# Designing a minibinder against a bacterial AMMECR1 domain

How does a small protein grip a surface that mixes greasy side chains, positive charges and exposed backbone? Nonpolar patches need close packing, while polar groups need partners to replace the water they lose. This site on a bacterial AMMECR1 domain-containing protein poses both problems to a 74-residue minibinder.

Target sequence: MLELAADAIRRAAHHAPARPIALEQEPDPLPDPGASFVTLKQGETLRGCIGTLEAHRPLAADVLHNARAAALNDPRFPPLRTSELAGLAYSVTLLTASRPMEAAQRKGLLDQLQPGRDGLVLQAGARRATFLPAVWEQLPDPETFLDALLQKAGLAPGSWPDGLQAWRYGSLEVAGEL

Starting binder: EDKTIELRLDKIEFIIEMKTEVDGEYTETAFPVEPGASIEEYHNQLKADYDEEEPKKYEFTLDKENNIAKVEKK

In silico complex, binder last:
Amino acid sequence: MLELAADAIRRAAHHAPARPIALEQEPDPLPDPGASFVTLKQGETLRGCIGTLEAHRPLAADVLHNARAAALNDPRFPPLRTSELAGLAYSVTLLTASRPMEAAQRKGLLDQLQPGRDGLVLQAGARRATFLPAVWEQLPDPETFLDALLQKAGLAPGSWPDGLQAWRYGSLEVAGEL
Amino acid sequence: EDKTIELRLDKIEFIIEMKTEVDGEYTETAFPVEPGASIEEYHNQLKADYDEEEPKKYEFTLDKENNIAKVEKK
């Protein structure tokens, strides 16, 4: 994943065409949808960060897209220039596969939830939302975290609609320098 | 190129969700923001980027109540 991100960042800075994905996907060692964030830093200073909240494409394609977007399409920064490539730090954060949680009752879900570690998905019918693991830094209390995610999904805080489903996931970070 | 960009600030997660349509291709991405970020700031950045590049080709909307900023071709 690091080499894919590095190639995409270099291509982006040179205004070269994006790496062809269709030729690289067959066969893809990660054919299932994957989600990632690509972060660029100059030293310790953020230079760009773009990612995917919900997986919808093969992981390799997601990394290539997000790496190029972090370089060119982060609205906080101008497009990356070739003069910025030497020594540019970058990282790829991979969201791990989600695992179902027991969600029949609110207390049961709270008892399973691991603050500072779990990303969480909630779904009730068409209402769906997620919080990344990093949200624990802002909302360290599990009840507050859960109620805020219910609210993000369009559900009342403290509610527990019939058929509510939950999944947990984590993240893995790998880093490099160009 | 014909482009639509919609940014939605999530003040609970401190993330901007970004929906982009370019020449019929639709993407959804996100980027983290700091606590205290405002949707107006990103609206103004979109205006600066797109109005200066191609003046009067784009329409800009700001929905402060729902924390949404949008640019689309007129």

All structures and binding effects here come from computation, not measurement. Each variant mutates the binder and is compared with the parent, the best design so far.

## 1. T27G and P32F

T27G with P32F versus the parent: a large predicted advantage to the parent. There, T27 packs on target H65, while P32 rests on target C49 and hydrogen-bonds through its backbone to R76. Glycine may loosen the binder's third strand, and phenylalanine may crowd it. The variant cannot be placed reliably.

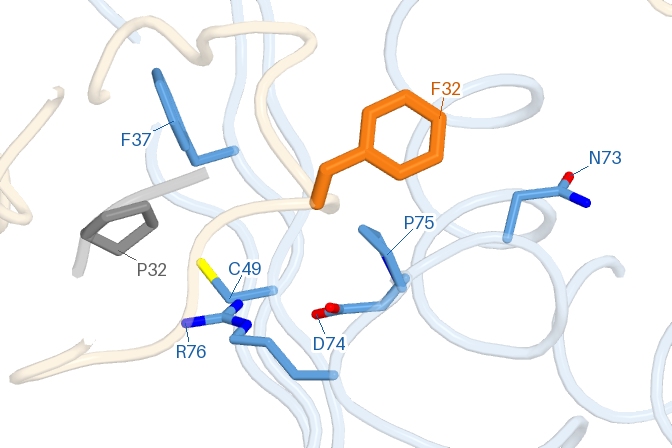
P32F laid onto the parent's pose near target C49 and R76, with the old side chain gray, the new one orange and target residues blue. Dashes in these pictures mark polar contacts in a single prediction; the discussion ignores those that don't recur across predictions.

## 2. I12V and P35L

The I12V/P35L variant is expected to lose affinity. The parent's loop residue I12 lies against target F131 and A148, while P35 only grazes Q138. Valine offers less nonpolar surface and leucine frees the backbone, but with no dependable pose, the cause stays open.

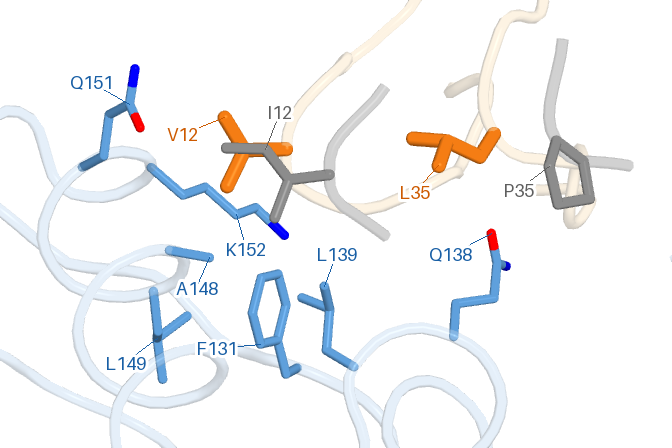
I12V and P35L near target F131, Q138 and A148.

## 3. E13P and I15T

The binder is changed by E13P and I15T, and severe impairment of binding is predicted. The parent's E13 packs on target F131 and V135, hydrogen-bonds to the L132 backbone and forms a salt bridge with K152. Proline cannot supply that charge, and threonine is probably a poorer partner than I15 for target L53. No clear pose emerges.

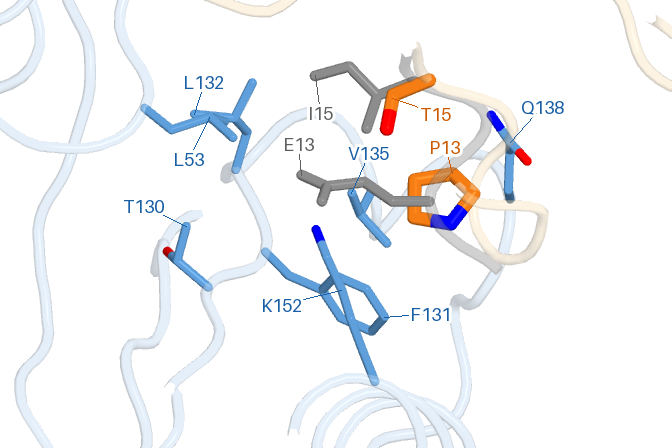
E13P and I15T near target L53, F131 and K152.

## 4. E13A and E17Q

E13A with E17Q against the parent: the computed advantage lies heavily with the parent. Alanine removes the acid facing target K152, while glutamine neutralizes a second-strand residue that touches target L53. The pose is uncertain, but the missing salt bridge is a plausible cause.

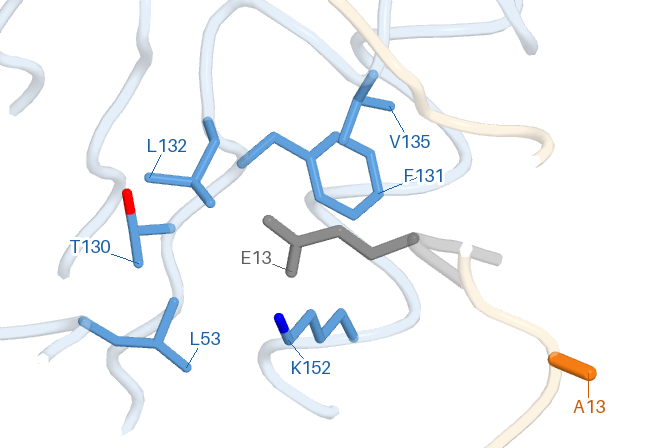
E13A laid onto the parent's pose near target F131 and K152.

## 5. I12K and P32S

The I12K/P32S variant is predicted to lose much of its affinity. Lysine puts a charge where isoleucine meets nonpolar target F131 and A148, and serine gives up the ring that rests on target C49. Either could explain why no convincing complex appears.

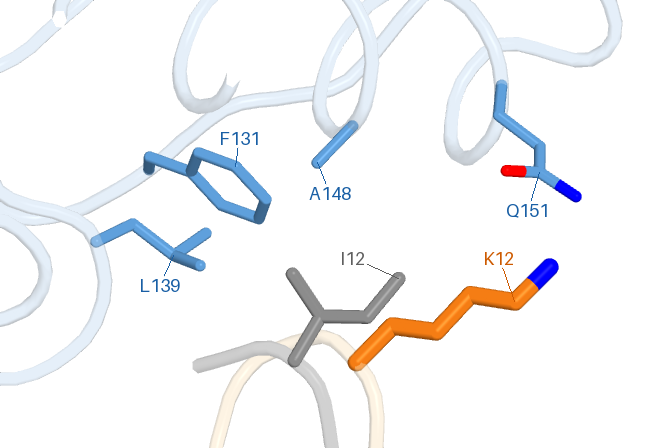
I12K near target F131 and A148.

## 6. E28P and P32G

With E28P and P32G, what follows for modelled binding is heavy impairment. E28 merely brushes target H56, but proline removes a backbone hydrogen-bond donor from the third strand, and glycine makes position 32 flexible. The strand may lose its shape, though the pose is too uncertain to tell.

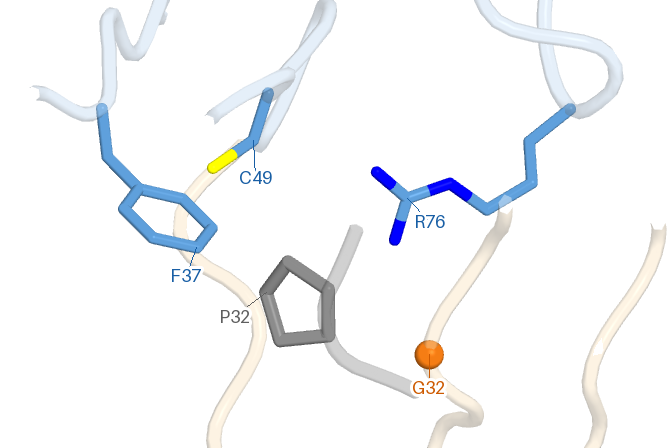
P32G laid onto the parent's pose near target F37, C49 and R76.

## 7. E13K and F31K

E13K and F31K versus the parent: the prediction strongly favors the parent. Its F31, in the third strand, packs on target I50, P75 and R76. The lysines would bring positive charge toward target K152 and R76, so repulsion may explain the lack of a settled pose.

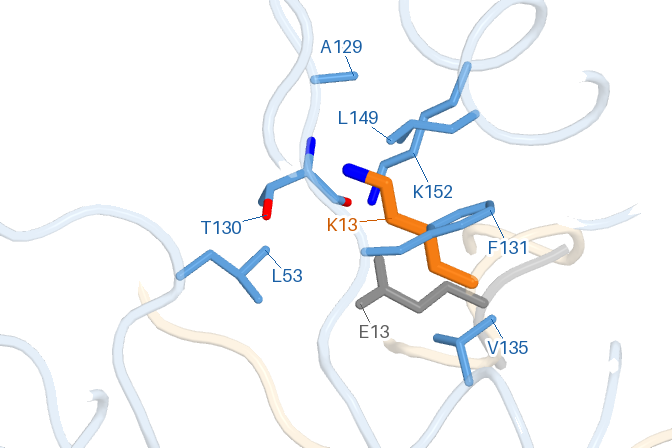
E13K laid onto the parent's pose near target F131 and K152.

## 8. P32D and D49S

The P32D/D49S variant is expected to shed affinity sharply, and its pose is unresolved. Binder D49, in the first helix, hardly reaches target P75. That makes position 32 the likelier cause, since aspartate would put a charge against target C49.

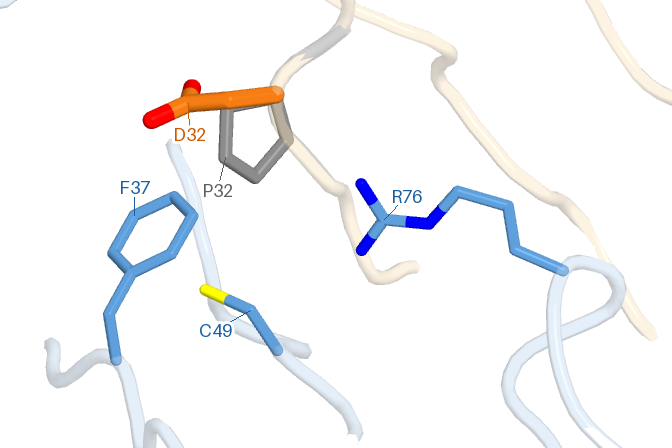
P32D laid onto the parent's pose near target C49 and R76.

## 9. A30M and P32E

The binder takes on A30M and P32E, and computed binding suffers badly. The parent's A30 touches target L53 and pairs backbone to backbone with G51. Such a close approach may leave little room for methionine, while glutamate again replaces the proline with a charge. No trustworthy pose results.

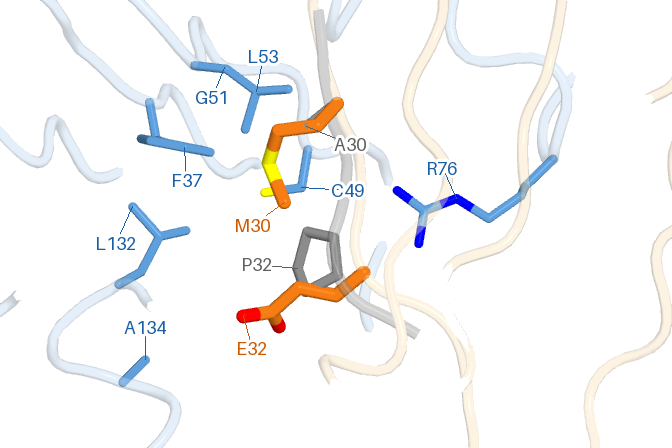
A30M and P32E near target C49, G51, L53 and R76.

## 10. E13W and P32Q

E13W plus P32Q against the parent: the parent leads by a wide predicted margin. Tryptophan offers surface to target F131 but no charge for K152, and glutamine removes the proline's rigidity beside target C49. The variant's own contacts are uncertain.

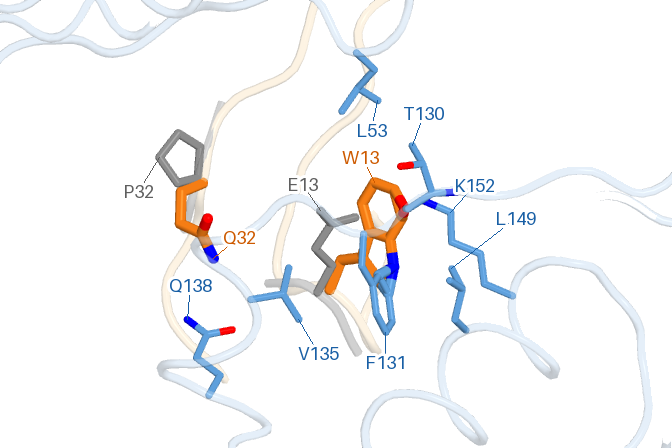
E13W and P32Q, with target F131, V135 and K152.

## 11. F31W and Q45Y

The F31W/Q45Y variant is predicted to give up a great deal of affinity. Helix residue Q45 only skims target P75, whereas F31 sits against it. Enlarging both may overcrowd that spot, though there is no firm pose to check.

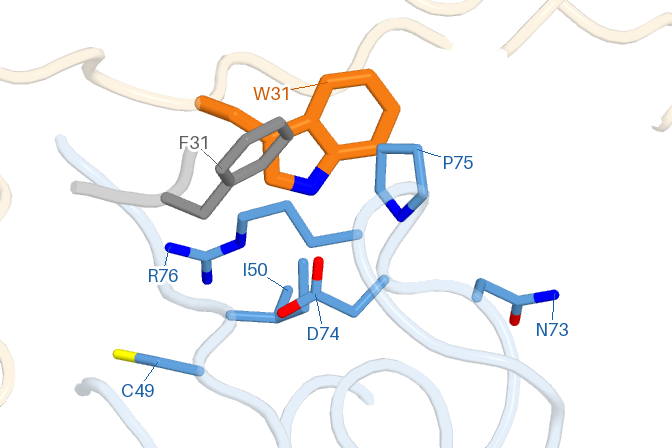
F31W laid onto the parent's pose near target I50, P75 and R76.

## 12. I15F and F31M

The binder is changed by I15F and F31M, and the expected result is weaker binding. Both stay hydrophobic, but a ring replaces the branched chain on target L53, and a flexible chain replaces the ring on P75. Shape may matter here, although the pose remains doubtful.

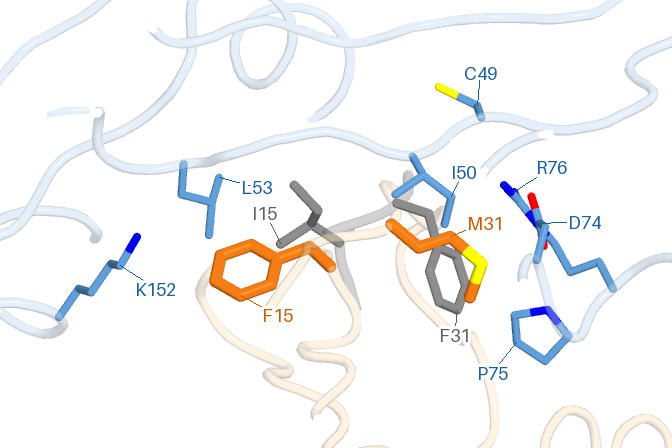
I15F and F31M near target I50, L53, P75 and R76.

## 13. E17D and F31D

E17D and F31D versus the parent: a large modelled advantage to the parent. The first shortens a side chain touching target L53. The second puts a small acid against nonpolar target I50 and P75, a cost that nearby R76 may not offset. The binder finds no reliable placement.

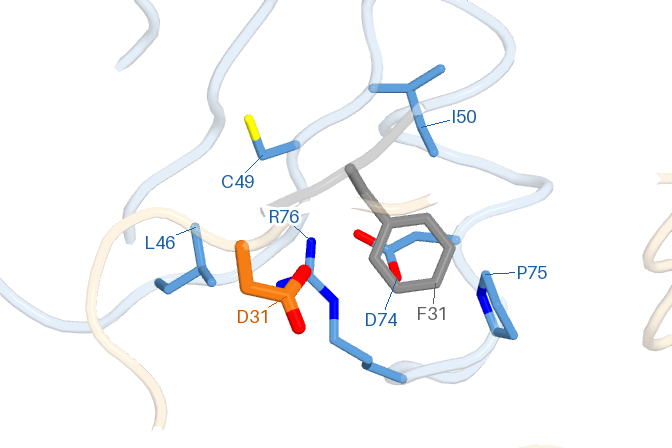
F31D laid onto the parent's pose near target I50, P75 and R76.

## 14. T29D and K74R

The T29D/K74R variant is predicted to gain affinity. In the third strand, D29 keeps threonine's packing on target I50 and adds a hydrogen bond to H65, a suitable donor for a carboxylate. Binder position 74 makes no lasting target contact either way. The new bond is the likelier explanation, though it is not tested alone. Both mutations carry forward.

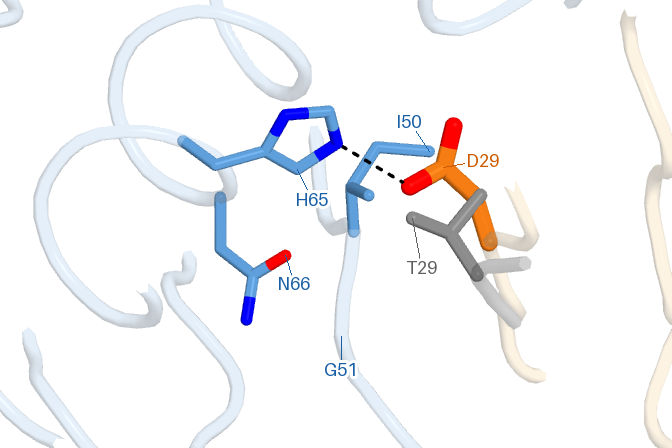
T29D near target I50, H65 and N66.

## 15. I15V and F31L

The new parent is changed by I15V and F31L, and predicted binding is impaired. V15 no longer holds contact with target L53, and L31 keeps target I50 and P75 but loses R76. Binder P32 picks up target F37, apparently too little to compensate for the smaller side chains.

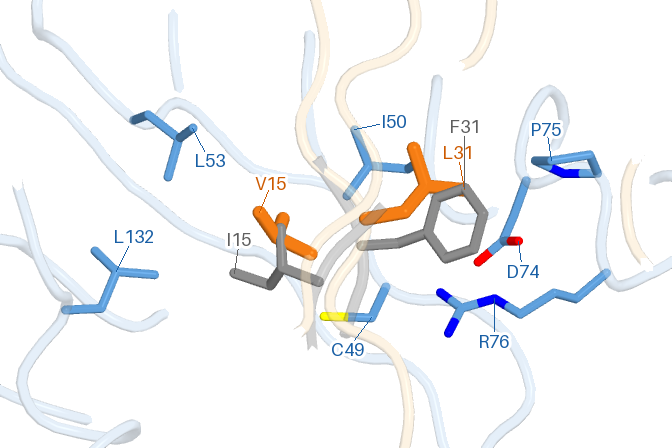
I15V and F31L near target I50, L53, P75 and R76.

## 16. A37I and Y42F

A37I with Y42F versus the parent: predicted advantage to the variant. Binder loop position 37 has no steady target contact before or after, and helix residue F42 packs on target R76 as tyrosine does. Elsewhere, binder L46 gains target P75 while F14 loses Q138. These contacts don't clearly explain the gain. Both mutations are kept.

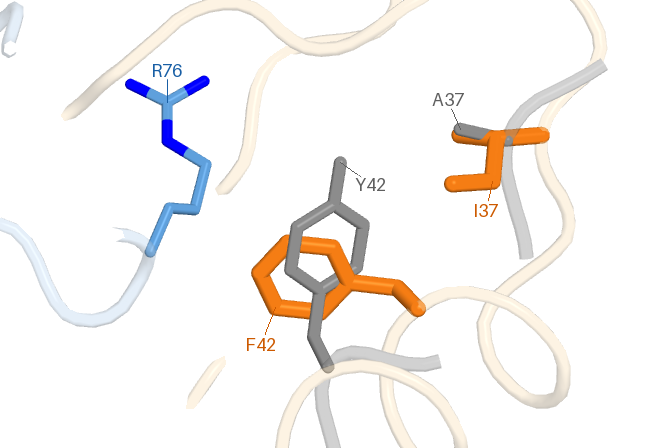
Y42F and A37I, with target R76.

## 17. E13N and F31Y

The E13N/F31Y variant is expected to lose affinity steeply, with no credible pose. Asparagine can hydrogen-bond but cannot form a salt bridge with target K152. Tyrosine adds a hydroxyl that may be awkward to bury near target P75. Either could be responsible.

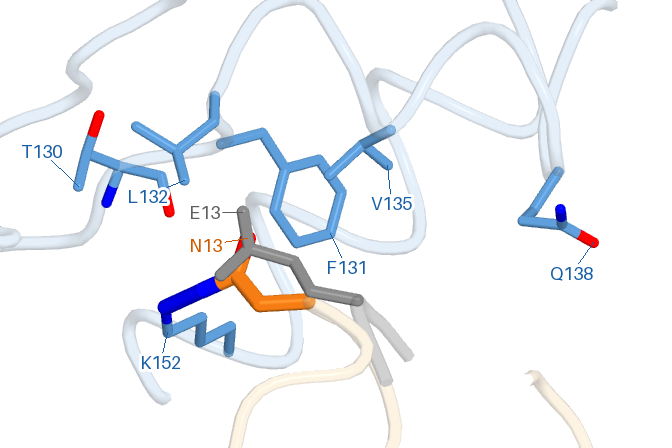
E13N near target F131, L132 and K152.

## 18. E13D and Y50W

The binder receives E13D and Y50W, and what follows is enhanced predicted binding. D13 gives up target V135 and the L132 hydrogen bond, but keeps F131 and both packs on K152 and forms a salt bridge with it. Helix residue W50 retains tyrosine's packing on target P75 and adds a hydrogen bond to its backbone, presumably through the indole NH. Binder I12 gains target Q151, while D10 loses its salt bridge with K152. Neither mutation can be credited alone, and both are kept.

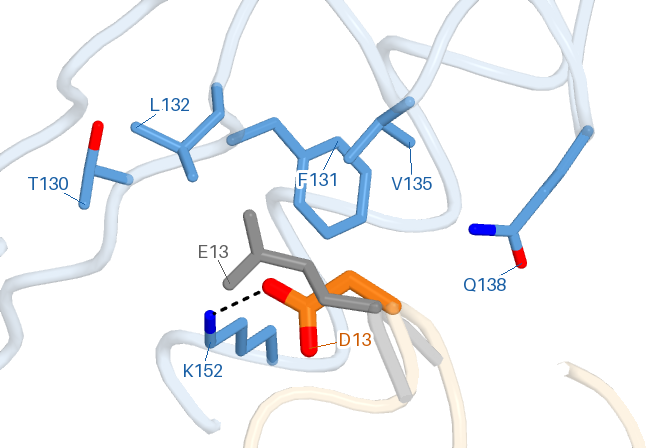
E13D near target F131, L132, V135 and K152.

## What this target wants

Variant 18 is the best design overall. It carries E13D, T29D, A37I, Y42F, Y50W and K74R, has a confidently modelled interface, and is predicted to bind far better than the start.

Final binder: EDKTIELRLDKIDFIIEMKTEVDGEYTEDAFPVEPGISIEEFHNQLKADWDEEEPKKYEFTLDKENNIAKVEKR

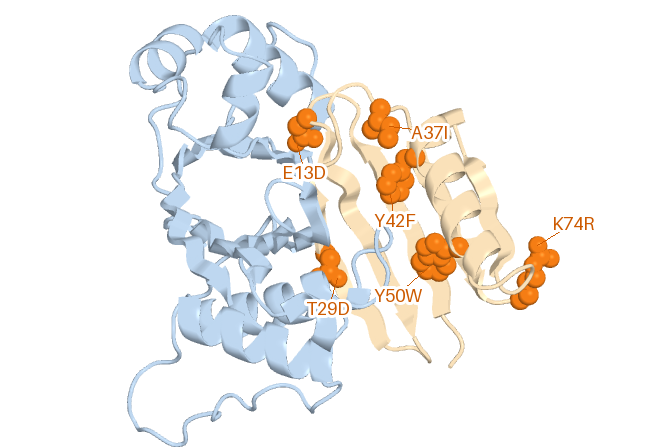
The final complex, with the target pale blue, the binder pale orange and side chains that differ from the start as orange spheres.

Because every mutation comes paired, preferences at single positions are inferences. The predictions favor a third strand with an acid at 29 for target H65, a small A30 whose backbone pairs with G51, F31 against P75 and R76, and P32 on C49. Every variant replacing F31 or P32 fares worse.

On one side, they favor nonpolar I12 against target F131 and A148, an acid at 13 for K152, and I15 on L53. On the other, the binder's helix covers target R76 with F42, and P75 with L46 and the hydrogen-bonding W50.

The predictions argue against neutral or positive residues at 13, charge or altered shape at 31 and 32, and trimming the isoleucines at 12 and 15.